The binder, an antibody Fv, covers a patch of strands and neighbouring loops on a zinc finger Ogr/Delta-type domain-containing protein from Pseudomonadaceae. This surface includes the amino terminus and mixes basic side chains with polar and hydrophobic ones.

Target sequence: MRIKCTSCGHKGRIGSREEVTTQYVKLYCQCLDAGCGHTWVANLVYSHTLRESARKVGTLESELFDRLRVMPIEQQQEILASLGKQASA

Starting design: VH: QVQLVQSGAEVKKPGSSVKVSCKASGYTFTGDYIHWVRQAPGQGLEWMGEIEPGSGDADYNQRFKGRVTITADESTSTAYMELSSLRSEDTAVYYCARSPLEGTDYFDIWGQGTLVTVSS VL: DIVMTQTPLSLSVTPGQPASISCRSSQSLYVPYLNTFLHWYLQKPGQSPQLLIYEVSNRASGVPDRFSGSGSGTDFTLKISRVEAEDVGVYYCMQDIYLPPTFGQGTKLEIK

Heavy- and light-chain residues carry the prefixes H: and L:, and target residues have none. Numbering is sequential along each chain. All structures and outcomes here come from computation rather than measurement.

How does L:F37Y + L:I97G + L:L99I affect the predicted favourability of binding?

Result: It is about the same, so the starting design stays. L:Y37 trades packing on G15 for a hydrogen bond to its backbone. L:G97 loses its packing on Q30, but it and L:I99 keep their backbone hydrogen bonds to Q30 and L32, which may explain the tolerance.

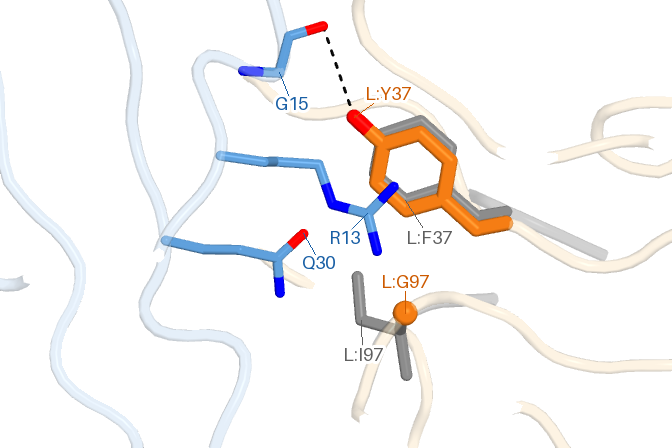
L:F37Y and L:I97G near R13, G15 and Q30, with old side chains gray, new ones orange and target residues blue. These views use one predicted model apiece and draw its polar contacts as dashes; only those that persist from model to model count as bonds in the text.

Is predicted binding increased, decreased or unchanged by H:Y33I + L:Y98L + L:L99V?

Result: Decreased. Originally, H:Y33 lies against R2 and bonds to its backbone, while L:Y98 and L:L99 cover the L32–A34 loop. The mutant cannot be placed reliably on the target, so its contacts offer no explanation.

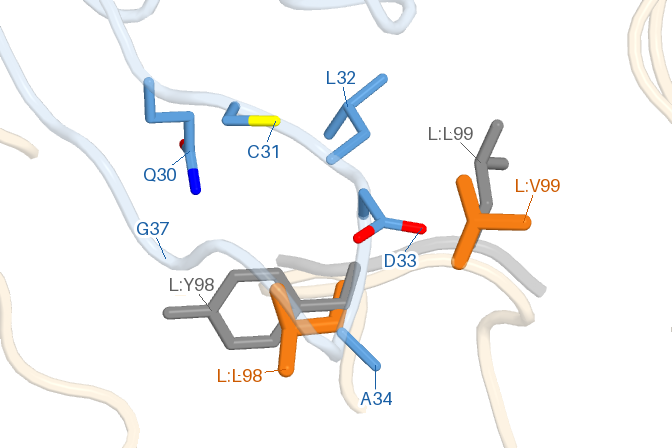
L:Y98L and L:L99V near L32, D33 and A34.

Is H:E102Q + L:F37S worth pursuing for binding?

Result: Not for binding, which is predicted to stay level. H:Q102 hydrogen-bonds to R17, where the glutamate only grazed M1. L:S37 replaces packing on R13 and G15 with a hydrogen bond to R13. Gains and losses may cancel.

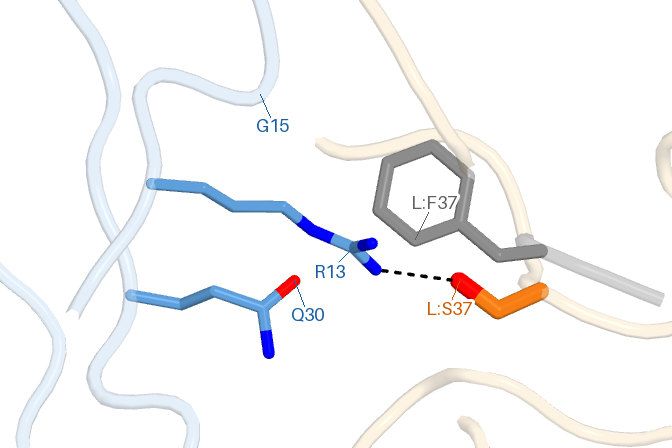
L:F37S near R13, G15 and Q30.

What does H:E102F do to the computed favourability of binding?

Result: It is essentially unaffected. The new ring in CDR-H3 rests against M1 and a few contacts form elsewhere, without evident benefit.

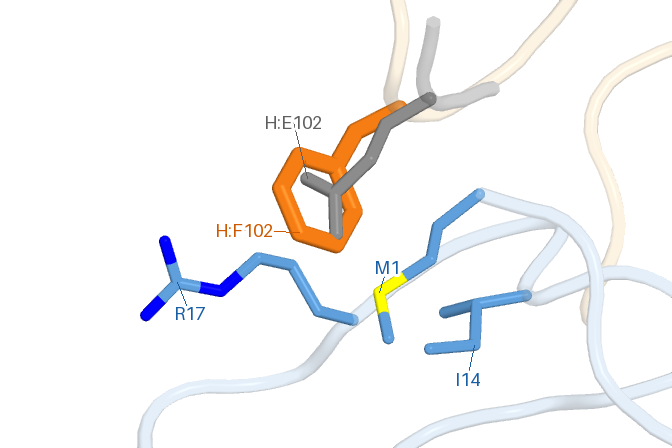
H:E102F near M1, I14 and R17.

Does L:Y98N raise predicted binding, lower it or leave it unchanged?

Result: About unchanged. The smaller CDR-L3 side chain keeps A34 but lets go of L32 and D33, while the heavy chain gains contacts with M1 and I14. The ring seems dispensable in this setting.

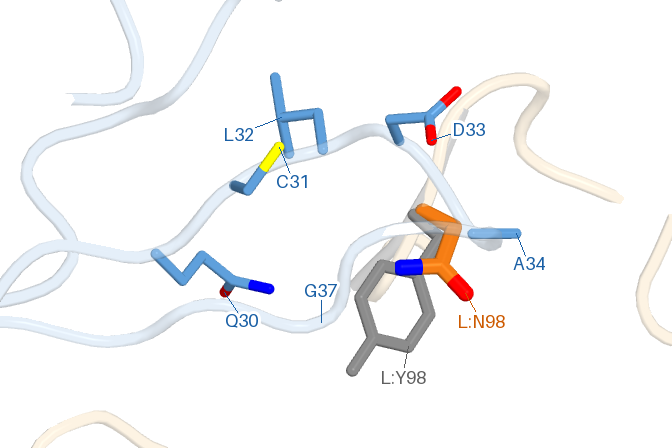
L:Y98N near L32, D33 and A34.

Is L:L34N + L:L99Y a mutant to pursue?

Result: Yes, it is predicted to bind better and becomes the best design so far. In CDR-L1, L:N34 gives up packing on Y28 and Q30 for hydrogen bonds to the side chain and backbone of S16. L:Y99 keeps the hold on L32 and adds a hydrogen bond to R2, which a leucine side chain cannot make. Either substitution could be responsible.

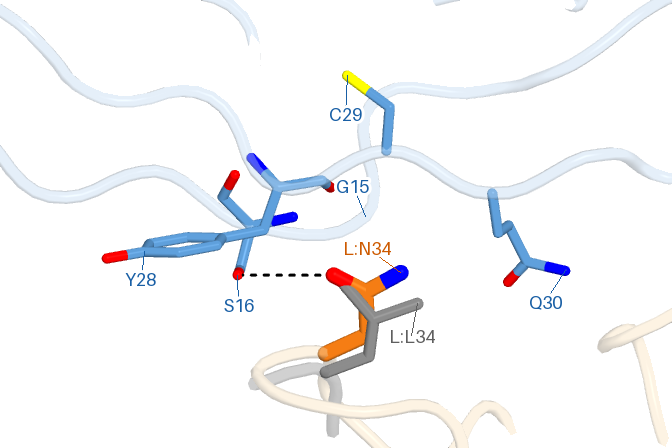
L:L34N near G15, S16, Y28 and Q30.

How does modelled binding respond to H:Y33V + L:I97E?

Result: It holds about steady, and neither substitution is kept. L:E97 adds hydrogen bonds to R13 and Q30, but H:V33 loses touch with R2, and the H:D105 salt bridge to R2 disappears. One chain may be compensating for the other.

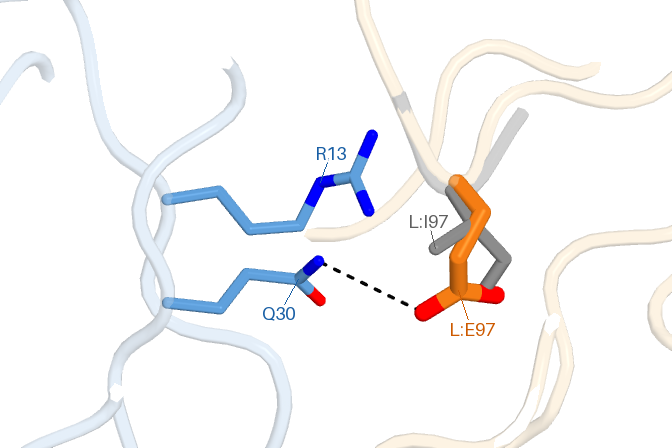
L:I97E near R13 and Q30.

Is predicted binding increased, decreased or unchanged by L:Y33V?

Result: Increased, and the substitution is carried forward. Valine still sits against Y28, and L:V31 now reaches T39, although some hydrogen bonding to S16 is lost. A smaller side chain may let CDR-L1 settle more comfortably on the strands.

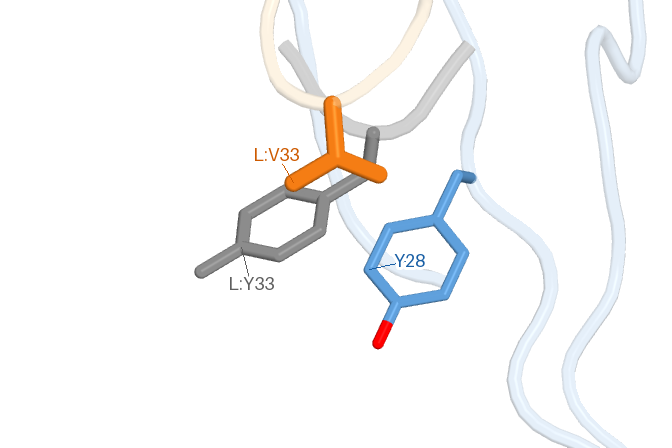
L:Y33V near Y28.

Is H:G103I worth keeping?

Result: No, it is expected to bind worse. The CDR-H3 glycine only skims M1 and R13–G15, whereas isoleucine presses on G15 and S16, and the CDR-L1 contacts rearrange. Added bulk or lost backbone flexibility may outweigh the new packing.

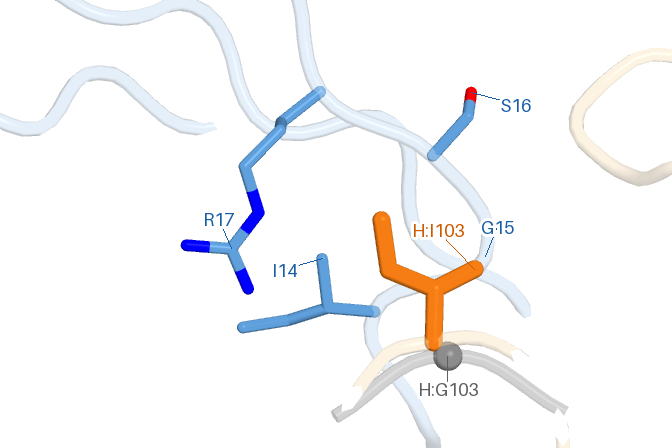
H:G103I near I14, G15, S16 and R17.

How does L:I97F + L:Y98N affect the predicted favourability of binding?

Result: It goes down. L:F97 adds a backbone hydrogen bond to R13, and L:N98 still meets L32 and A34, so the contacts do not explain the drop. L:Y98N alone was neutral, which casts suspicion on the bulky phenylalanine, though that was in an earlier design.

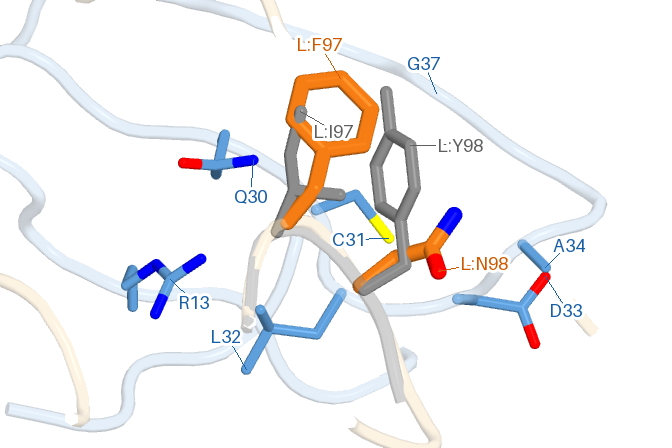
L:I97F and L:Y98N near R13, Q30, L32 and A34.

Does H:E50N + H:T104S + L:I97V strengthen computed binding, weaken it or leave it unchanged?

Result: It strengthens it, making this the best design so far. H:N50 gives up a salt bridge to R2, H:S104 makes no lasting contact, and the L:V97 backbone bonds to R13 as well as Q30. Elsewhere, H:Y33 shifts its hydrogen bond to the R2 side chain, the H:A58 backbone bonds to K11, and H:E102 meets I14. The gain may reflect this wider adjustment, and no single substitution can be credited.

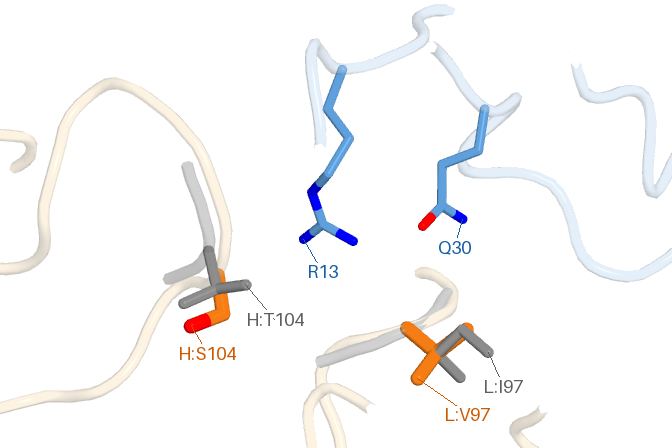
L:I97V and H:T104S near R13 and Q30.

Is H:E52T + H:L101Y + L:N34Y worth pursuing?

Result: No, predicted binding is weaker. H:T52 loses a faint contact, and H:Y101 adds packing on M1. L:Y34 spreads over G15, S16 and Y28 and bonds to Q30 instead of S16, while H:E102 loses its packing on R17. Two new rings may crowd the interface.

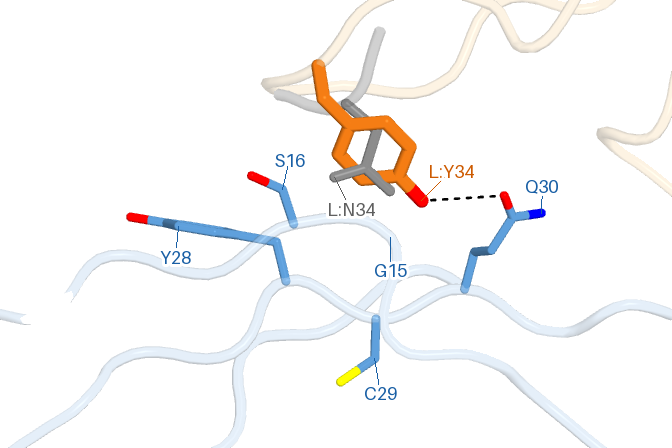
L:N34Y near G15, S16, Y28 and Q30.

What happens to the computed favourability of binding with H:D59R + H:D105P?

Result: It falls sharply. Proline removes the salt bridges from H:D105 to R2 and R13. In CDR-H2, H:R59 brings positive charge close to R2, and H:D57 loses its bridge to K11. Both substitutions plausibly spoil the charge match with this basic patch.

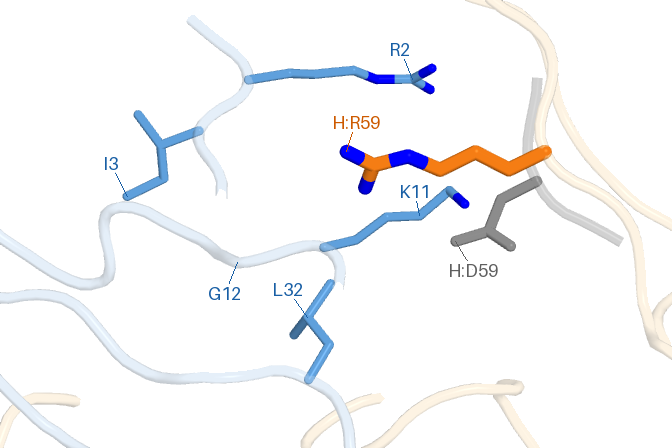
H:D59R near R2 and K11.

Is predicted binding increased, decreased or unchanged by H:E102L + H:G103L + L:Y98W?

Result: Decreased. H:L102 loses the glutamate's salt bridge to R17 and its packing on I14 and R17. H:L103 keeps its backbone bonds and adds contact with G15 and S16, and L:W98 extends to G37. The lost charge and renewed bulk in place of H:G103 are both plausible causes.

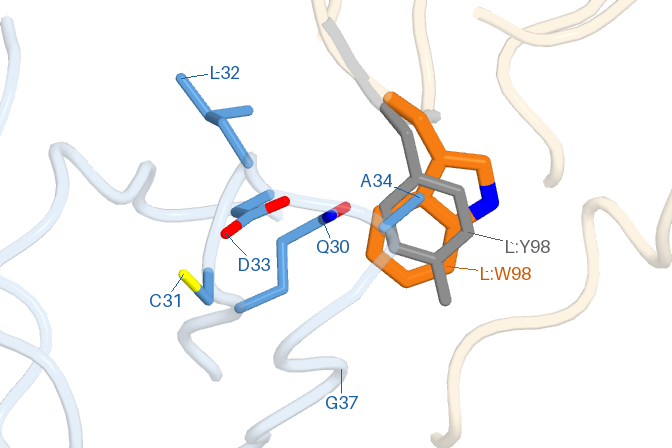
L:Y98W near D33, A34 and G37.

Does L:F37P + L:V97G merit a place in the design?

Result: No, it is modelled to bind worse. Proline loses the ring's packing on R13 and G15, L:G97 loses the backbone bond to R13, and L:N34 no longer bonds to S16. A looser grip around R13 may be the cost.

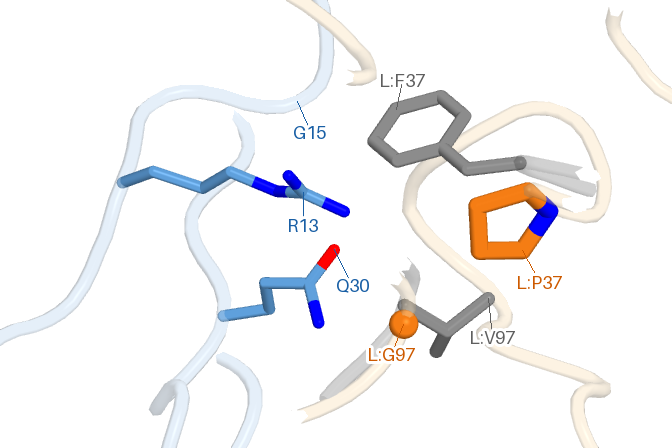
L:F37P and L:V97G near R13, G15 and Q30.

How does L:N34L affect the predicted favourability of binding?

Result: It is about the same, and asparagine stays. Restoring leucine exchanges the S16 hydrogen bond for packing on S16, Y28 and Q30. Either arrangement seems to serve, hinting that L:L99Y mattered more in the earlier pair.

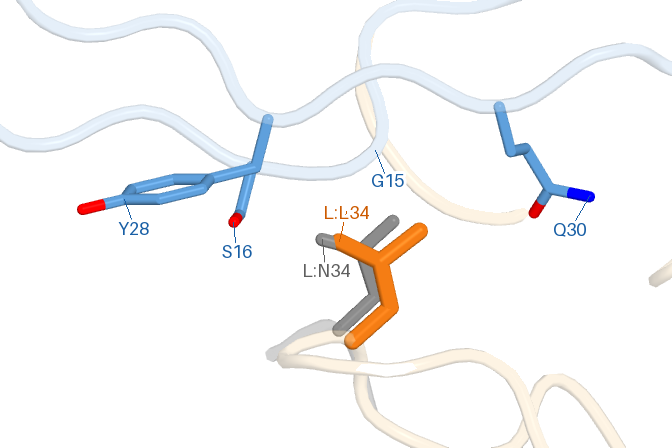
L:N34L near G15, S16, Y28 and Q30.

Does computed binding rise, fall or hold with H:E102W + H:D105W + L:Q27I?

Result: It falls. The tryptophans hardly engage the target, and the CDR-H3 salt bridges to R2, R13 and R17 vanish. New bridges from H:D57 and H:D59 to R2 apparently do not make up for them. L:I27, like the glutamine, only brushes A34.

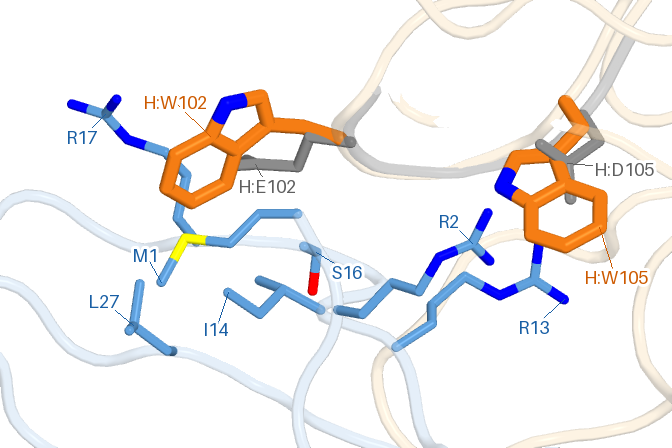
H:E102W and H:D105W near R2, R13, I14 and R17.

Is L:N34V + L:Y98M worth pursuing?

Result: No, it is predicted to bind far worse. L:V34 touches Y28 but loses the S16 hydrogen bond, and L:M98 loses D33. The H:G103 bond to R13 and the L:F37 packing on G15 also go. Each position has tolerated another substitution, so this wider disturbance may matter, though the contacts do not fully explain so large a drop.

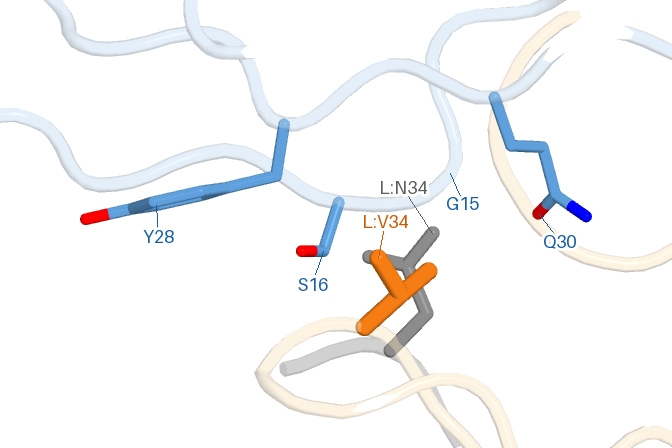
L:N34V near G15, S16, Y28 and Q30.

The best design overall carries H:E50N + H:T104S + L:Y33V + L:L34N + L:I97V + L:L99Y. It is predicted to bind far better than the start, with moderate confidence in the modelled interface.

Final design: VH: QVQLVQSGAEVKKPGSSVKVSCKASGYTFTGDYIHWVRQAPGQGLEWMGNIEPGSGDADYNQRFKGRVTITADESTSTAYMELSSLRSEDTAVYYCARSPLEGSDYFDIWGQGTLVTVSS VL: DIVMTQTPLSLSVTPGQPASISCRSSQSLYVPVNNTFLHWYLQKPGQSPQLLIYEVSNRASGVPDRFSGSGSGTDFTLKISRVEAEDVGVYYCMQDVYYPPTFGQGTKLEIK

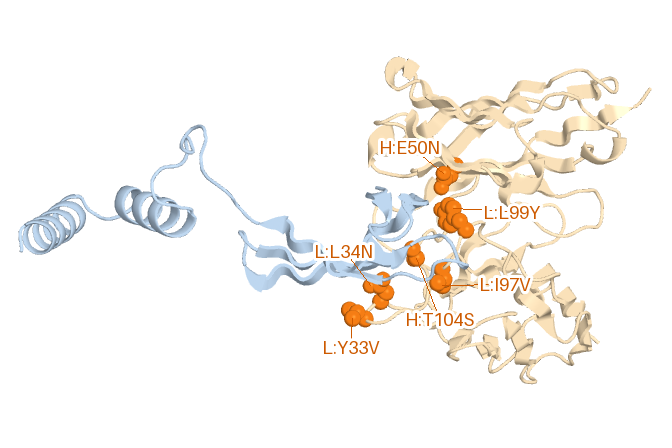
The whole final complex, with the target pale blue, the binder pale orange and side chains that differ from the start as orange spheres.

The predictions favour a binder that meets this target's basic residues with well-placed acids: H:D105 at R2 and R13, L:D96 at R13, H:D57 at K11 and H:E102 at R17. Not every acid is needed, since H:E50 is replaced in an improved mutant and H:E102 tolerates substitution before its bridge forms. Tyrosines at H:33 and L:99 add hydrogen bonds to R2, while the backbones of H:L101, H:G103, L:V97 and L:Y99 bond to M1, R13, I14, Q30 and L32.

Against the strands, the predictions favour modest side chains: valine at L:33, the only gain traced to a single substitution, along with asparagine or leucine at L:34, valine at L:97 and glycine at H:103. They argue against bulk at H:103 and, on the evidence of combined substitutions, against removing H:D105, placing positive charge beside R2, or putting proline at L:37 or large rings at L:34 and L:97.